The target was a bacterial N-acetyltransferase domain-containing protein.

Target sequence: MEIRIQKPTSADFPFIEWLWADKATTEVLGGPFTFPEEMRADWLKSKNLTANAYFIIKKGSESVGEVSFRDFEKGTAWLNIKVAARFRGQQIAQKAMQLFLDFFQNECAGIVMLDEVRQENKAGIAFLLKFGFKIIEEREQTVLLKWIKAAGKEESNE

Starting minibinder sequence: MFSRGRVFRAPDGKLKFEMRSPSGEVKEFEIKDVEEAFKIIRKYVGSLKPLPHLNSSSGMLIFDL

Structure prediction before any mutation:
């Protein structure tokens, strides 16, 4: 099935709310989280501001995760990516990240993507390193990882 | 007073909620679930209009307070 990213509408709230509350998906990320229903419209509106971008990850017709950035400023933003646990191991996060970073570079003038990851989230750190992020700071409880549009990525036009 | 909140899981596995002011003042709470963070926000901020977003790799839920 083809992997793509798609802007959310209000019809996506049942999926988003399920995803954030799913223990298997979010436990390693500090969840589960209850999405506050009264904040739906304000939250969706916030994802249309120029500092933020948010997408649903689709596998065919099926919603399988989310990918987003926040706090975009001077070419730099902060990453979020989450794939539902039952869809892990199918390279979905990798494919979605490539689409998202292409969007970030080509449509947003993005240069640097950052993520701060808890030390115990070894799988998350490994994923980011494998995708070309570099650890740029080790903190007591977290590591800071950085992706740069030209420096951290090998060209894959094989 | 407080402008940013976050829920995160500490290395010991405990869930924490932190509020931070623009001046750098920090209040931190040990919580058992995210619902406790929402109760704390209502109590200290008086409004439940946070803009939650989740940083997938750090395990954070971030609120604009």

All structures and binding effects described here were computed, and none should be taken as an experimental result.

## Variant 1: Arg4Ile

Arg4Ile, in the binder's first strand, had a negative predicted effect. It exchanged a positive charge for a branched hydrocarbon, but neither the starting design nor the variant could be placed reliably on the target, so no contact could account for the loss.

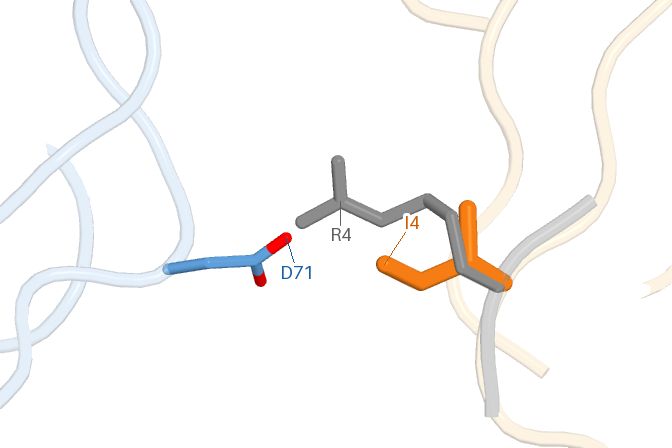
Arg4Ile near target Asp71, with the old binder laid onto the new pose; close-ups show old side chains in gray, new ones in orange and target residues in blue. Throughout, dashed lines are the polar contacts of just the one model drawn; the discussion ignores those that don't recur across predictions.

## Variant 2: Arg4His

Arg4His was also expected to reduce affinity. Histidine is polar, though shorter than arginine and mostly uncharged, and the binding mode again remained uncertain. The starting design, with Arg4, stayed the running best.

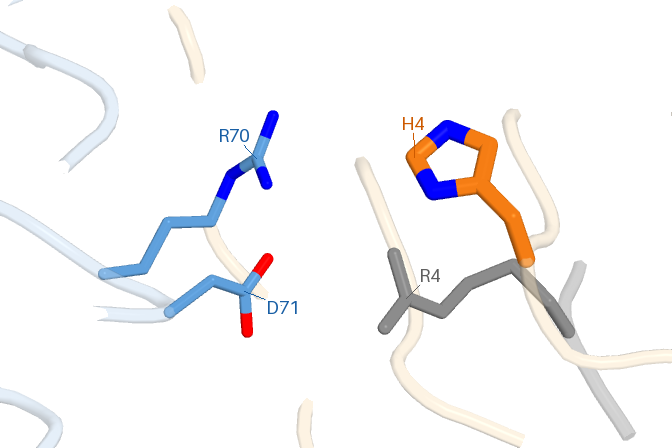
Arg4His with target Arg70 and Asp71.

## Variant 3: Leu51Phe/Pro52Glu/Ser57Phe

The binder loop mutations Leu51Phe/Pro52Glu/Ser57Phe left predicted affinity essentially unchanged. A defined pose nevertheless emerged. Phe51 lay against target Trp20, Phe35, Pro36 and Trp43, with backbone hydrogen bonds to Trp43 and Lys47. Glu52 formed a salt bridge with target Lys47 and met Arg70, while Phe57 grazed Glu116 and Arg118. These plausible contacts brought no net advantage, and the mutations were not retained.

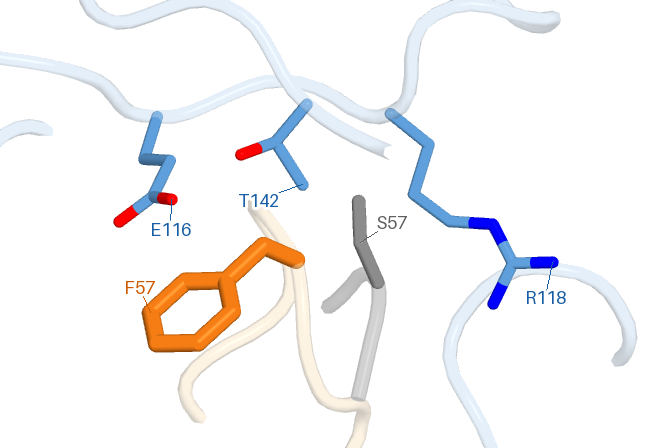
Ser57Phe with target Glu116, Arg118 and Thr142, the old binder laid onto the new pose.

## Variant 4: Pro50Phe/Ser57Ala/Leu61Asn

A predicted loss followed Pro50Phe/Ser57Ala/Leu61Asn. The mutations removed a rigid proline and a hydroxyl group from the binder's loops and made a hydrophobic position in its fifth strand polar. Without a dependable model of the complex, the loss could not be traced to any one of them.

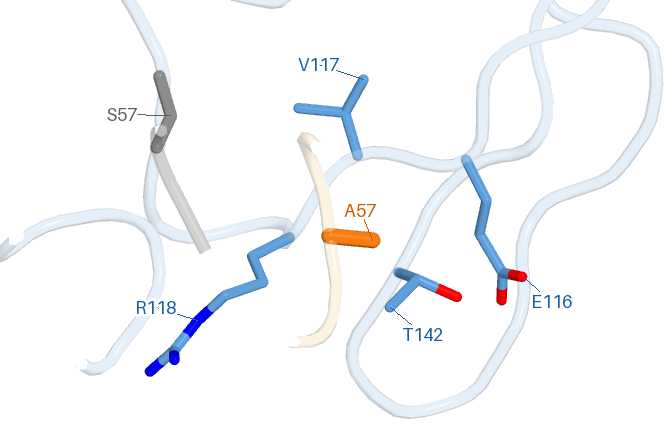
Ser57Ala with target Glu116, Val117, Arg118 and Thr142, the old binder laid onto the new pose.

## Variant 5: Pro11His/Leu48Trp/Leu51Arg

Pro11His/Leu48Trp/Leu51Arg made no appreciable difference to predicted binding. Adding two aromatic rings and a positive charge to the binder's loops did not resolve its placement on the target, and the starting design remained the running best.

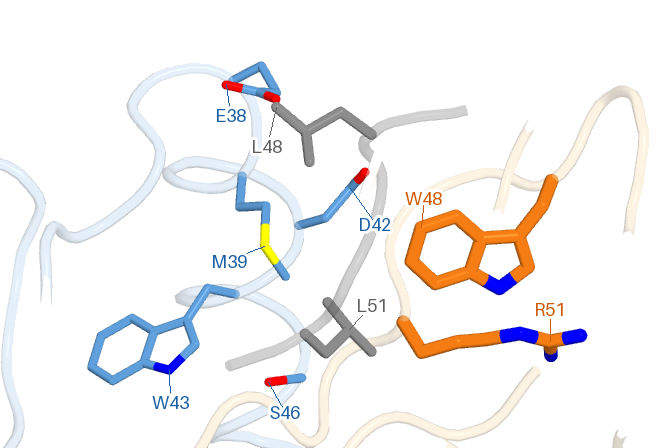
Leu51Arg and Leu48Trp with target Glu38, Met39, Asp42, Trp43 and Ser46.

## Variant 6: Leu51Ile

Leu51Ile was expected to enhance affinity and became the running best. The binder now adopted a defined pose, with loop residue Ile51 resting against Asp42, Trp43 and Ser46 on a target helix. Isoleucine is as large as leucine but branches closer to the backbone, which may have restrained the loop while offering a nonpolar surface to Trp43.

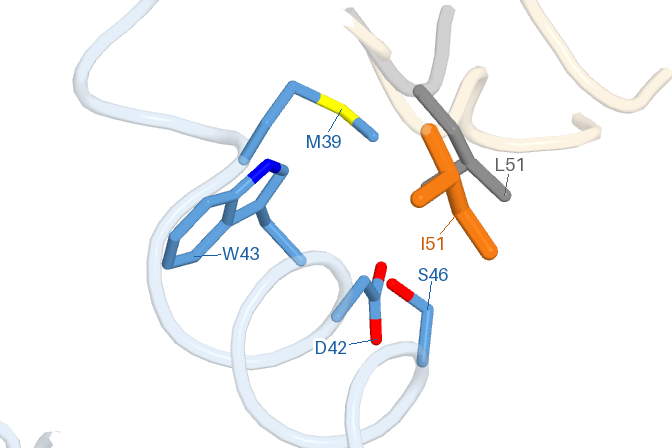
Leu51Ile with target Met39, Asp42, Trp43 and Ser46.

## Variant 7: Lys49Arg/Ile51Val

The predicted effect of Lys49Arg/Ile51Val was neutral. Binder Lys49 had touched target Met39 and Asp42, whereas Arg49 found no lasting partner. The smaller Val51 only brushed target Ser46, and binder Pro52 lost contact with target Pro36. That these losses cost so little suggested that the loop's exact packing was not critical. Neither mutation was kept.

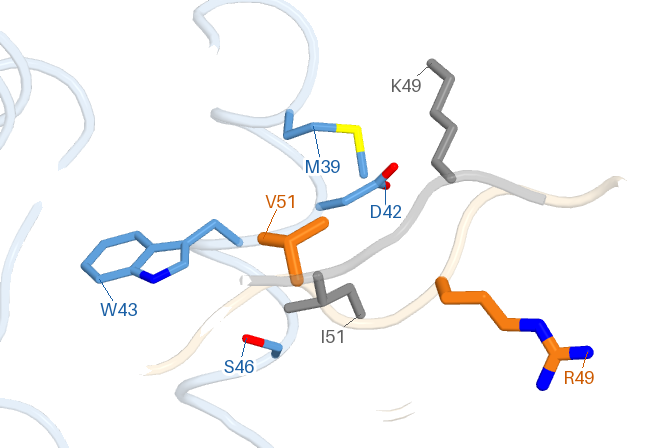
Ile51Val and Lys49Arg with target Met39, Asp42, Trp43 and Ser46.

## Variant 8: His53Ala/Leu54Asp/Asn55Tyr

His53Ala/Leu54Asp/Asn55Tyr, in the binder's fourth strand, gave a predicted gain and was carried forward. The pose shifted. Asn55 had only skimmed target Arg70, Asp115 and Glu116, but Tyr55 settled among Trp20, Thr26, Leu29, Phe33 and Lys82, a largely nonpolar site suited to an aromatic ring. It also hydrogen-bonded to the backbone of target Gly31 and, through its own backbone, to Lys82.

Leu54 had lain against target Trp20 and Phe33, whereas Asp54 formed a salt bridge with Arg70. His53 had touched target Arg70 and hydrogen-bonded to Lys47; Ala53 instead met Met39 and made a backbone hydrogen bond to Trp43. Elsewhere, binder Arg9 engaged target Gly31 and Phe33, while Ile51 left Trp43 and Ser46, and Pro52 left Pro36. The new pose appeared to match nonpolar and charged groups better, although no single mutation could be credited.

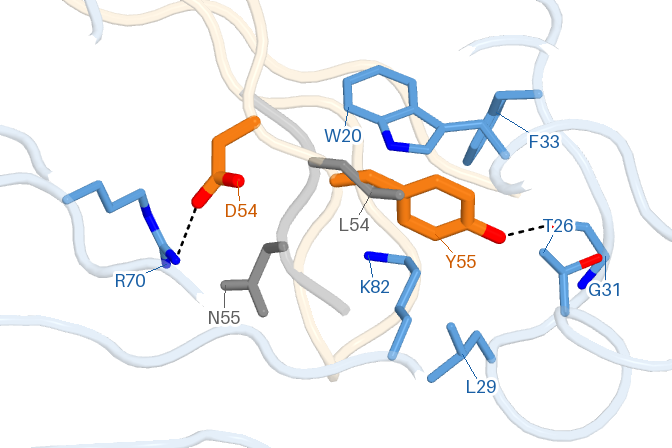
Asn55Tyr and Leu54Asp with target Trp20, Thr26, Leu29, Gly31, Phe33, Arg70 and Lys82.

## Variant 9: Ser57Phe/Ser58Thr

For the loop mutations Ser57Phe/Ser58Thr, the predicted effect was negative. Ser57 had hydrogen-bonded to target Asp115 and touched Val117. Phe57 reached further, contacting Leu29, Ile81, Asp115, Val117 and Leu128, but could not supply that bond. Thr58 touched target Glu116 and Val117 without retaining the backbone hydrogen bond from Ser58 to Glu116. Binder Gly59 gained a backbone bond to target Leu29, and Arg9 lost contact with Phe33. The extra packing apparently failed to compensate for the lost bonds to the target strand.

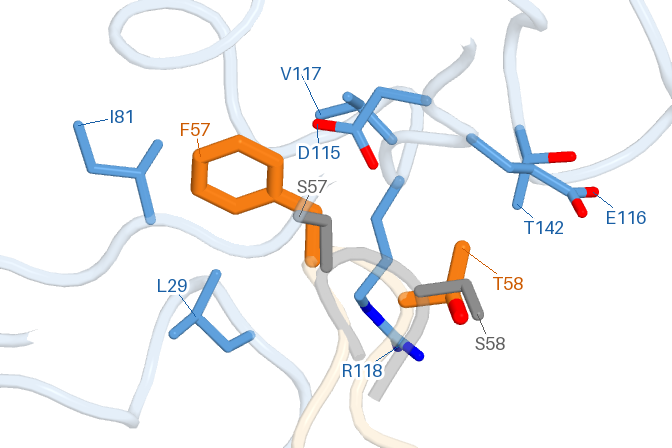
Ser57Phe and Ser58Thr with target Leu29, Ile81, Asp115, Glu116, Val117, Arg118 and Thr142.

## Variant 10: Met60Glu

A predicted gain made Met60Glu, in the binder's fifth strand, the new running best. Both methionine and glutamate made only marginal contact with target Phe33, so the contacts did not explain the improvement. A charged side chain may simply have suited a position so little involved in packing against the target.

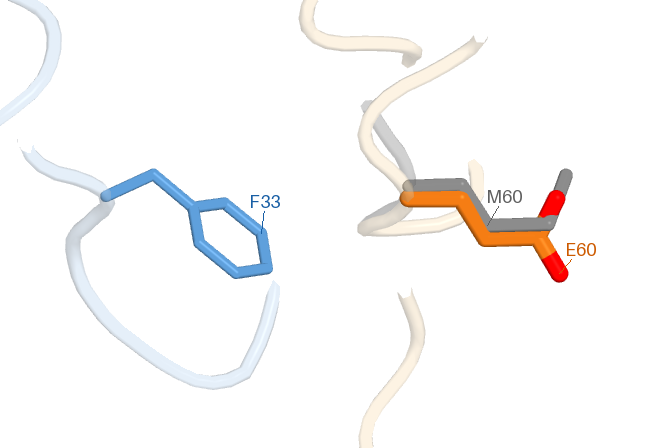
Met60Glu with target Phe33.

## Variant 11: Arg9Met

Arg9Met, in the binder's first strand, produced a large predicted loss. Arg9 had hydrogen-bonded to the backbone of target Gly31 and Pro32 and lain against Gly31 and Phe33, whereas Met9 made no persistent contact. Methionine is long and flexible but lacks the guanidinium group that donates hydrogen bonds to exposed carbonyls. This single mutation therefore pointed to Arg9 as an anchor on the target loop.

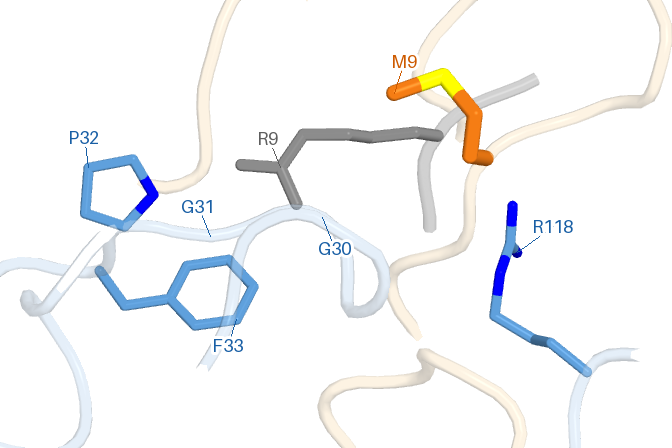
Arg9Met with target Gly30, Gly31, Pro32, Phe33 and Arg118.

## Variant 12: Tyr55Met/Ser57His

With Tyr55Met/Ser57His, predicted affinity stayed about level, and the running best was unchanged. Met55 occupied the same site as the tyrosine but lost the hydrogen bonds to target Gly31 and Lys82. His57, unlike the earlier phenylalanine, preserved the hydrogen bond to target Asp115. It added bonds to the backbone of Ile81 and Arg118 and contacts with Leu29, Leu79 and Asn80. Binder Val34 met target Thr34 and Gly59 bonded to the Leu29 backbone, while Arg9 lost its packing against Gly31. Either both mutations were tolerated or their effects cancelled.

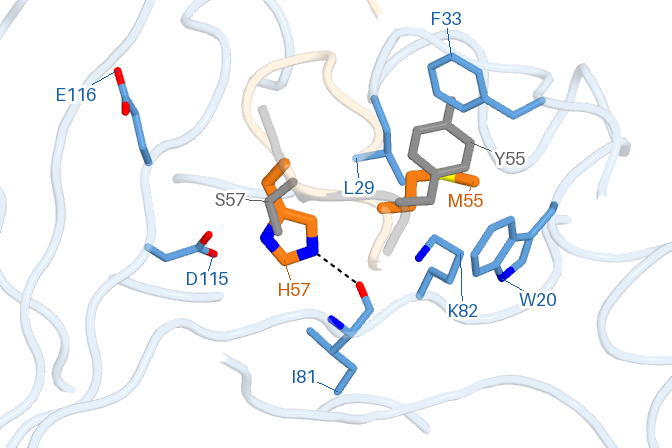
Tyr55Met and Ser57His with target Trp20, Leu29, Phe33, Ile81, Lys82, Asp115 and Glu116.

## Variant 13: Ile51Glu

Ile51Glu was expected to reduce affinity. By this stage Ile51 only grazed target Met39, and Glu51 had no consistent partner. An unfavorable approach between binder Glu35 and target Glu38 also disappeared, so the contacts offered little explanation. Glutamate may have altered the loop's conformation or been disfavored near the target's acidic helix.

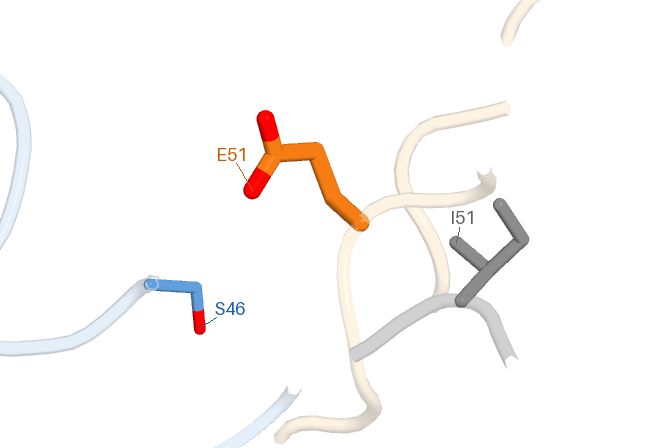
Ile51Glu with target Ser46, the old binder laid onto the new pose.

## Variant 14: Leu61Phe

The predicted effect of Leu61Phe, in the binder's fifth strand, was strongly negative. Leu61 had rested against target Trp20 and Phe33. Phe61 kept both contacts and added Pro36, and binder Pro11 reached target Gln141. The loss was not evident from these contacts, though the larger, rigid ring may have fitted poorly where leucine already sufficed.

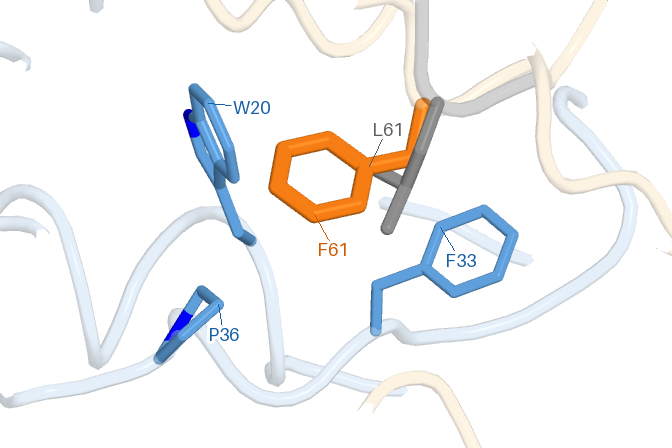
Leu61Phe with target Trp20, Phe33 and Pro36.

## Variant 15: Tyr55Glu/Gly59Ser

Tyr55Glu/Gly59Ser was expected to reduce affinity sharply. The binder could no longer be positioned with confidence. Tyr55 had filled the site around target Trp20, Leu29 and Phe33, while Gly59, in the fifth strand, had lightly touched Leu29, Phe33 and Arg118. Burying a carboxylate where tyrosine and methionine had both been accommodated was probably costly, but replacing the small, flexible glycine could also have contributed.

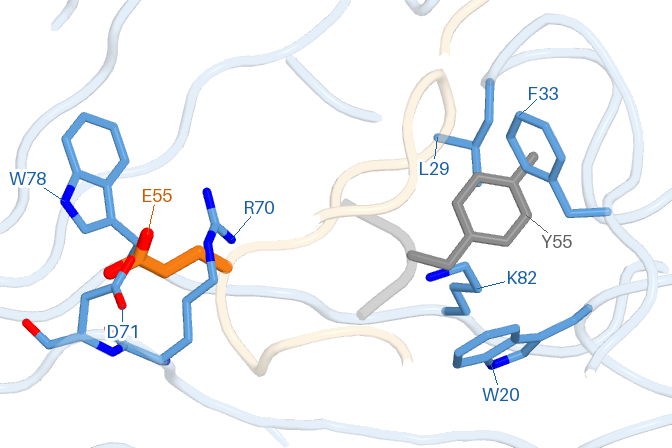
Tyr55Glu with target Trp20, Leu29, Phe33, Arg70, Asp71, Trp78 and Lys82, the variant laid onto the earlier design's pose.

## Variant 16: Glu35Ala/Leu48Asp

Glu35Ala/Leu48Asp had a positive predicted effect and was retained. Glu35, in the binder's helix, had sat close to the like charge of target Glu38. Ala35 removed that pairing and nestled against target Pro36. Loop position 48 had no stable target contact as either leucine or aspartate, while binder Pro52 gained contacts with target Leu49 and Asn52. Relief of repulsion was a plausible cause, although the two mutations were not tested separately.

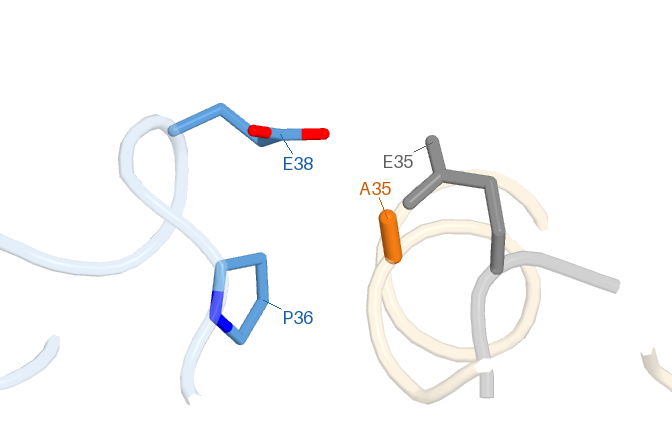
Glu35Ala with target Pro36 and Glu38.

## What the predictions favor

The best design overall carried Glu35Ala/Leu48Asp/Leu51Ile/His53Ala/Leu54Asp/Asn55Tyr/Met60Glu. It had a confidently modelled interface and a large predicted gain over the starting design.

Final sequence: MFSRGRVFRAPDGKLKFEMRSPSGEVKEFEIKDVAEAFKIIRKYVGSDKPIPADYSSSGELIFDL

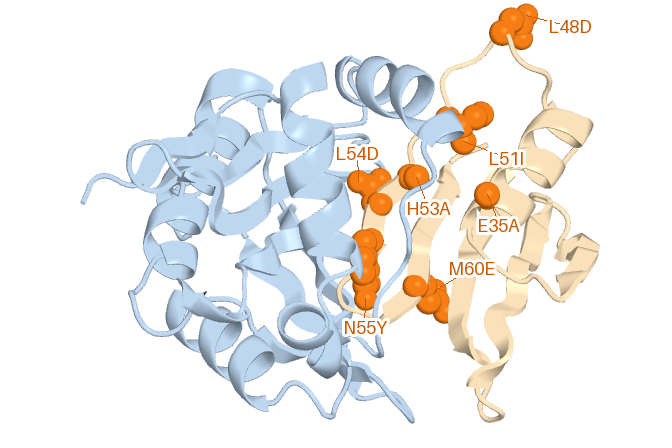
The final complex, with the target in pale blue, the binder in pale orange and side chains that differ from the start as orange spheres.

The predictions favored a binder that covered the nonpolar surface around target Trp20, Leu29 and Phe33. This called for a large uncharged side chain at binder position 55, such as tyrosine or possibly methionine, and leucine at 61, supported by Val7, Leu15 and Val34 against Phe33. Hydrogen bonds flanked this core: arginine at 9 held the backbone of target Gly31 and Pro32, and serines at 57 and 58 engaged the strand from Asp115 to Arg118.

At the edges, the favored design paired opposite charges, with binder Arg4 at target Asp71, Arg42 at Asp42, and Asp54 at Lys47 while still touching Arg70. It also had small alanines at 35 and 53, isoleucine at 51 and glutamate at 60.

The predictions argued against replacing Arg4 or Arg9, enlarging Leu61 to phenylalanine, or placing glutamate at 51. Less certainly, because the mutations came in combinations, they disfavored acidic residues at 55 or facing target Glu38, and changes at 57 and 58 that traded hydrogen bonds for bulk.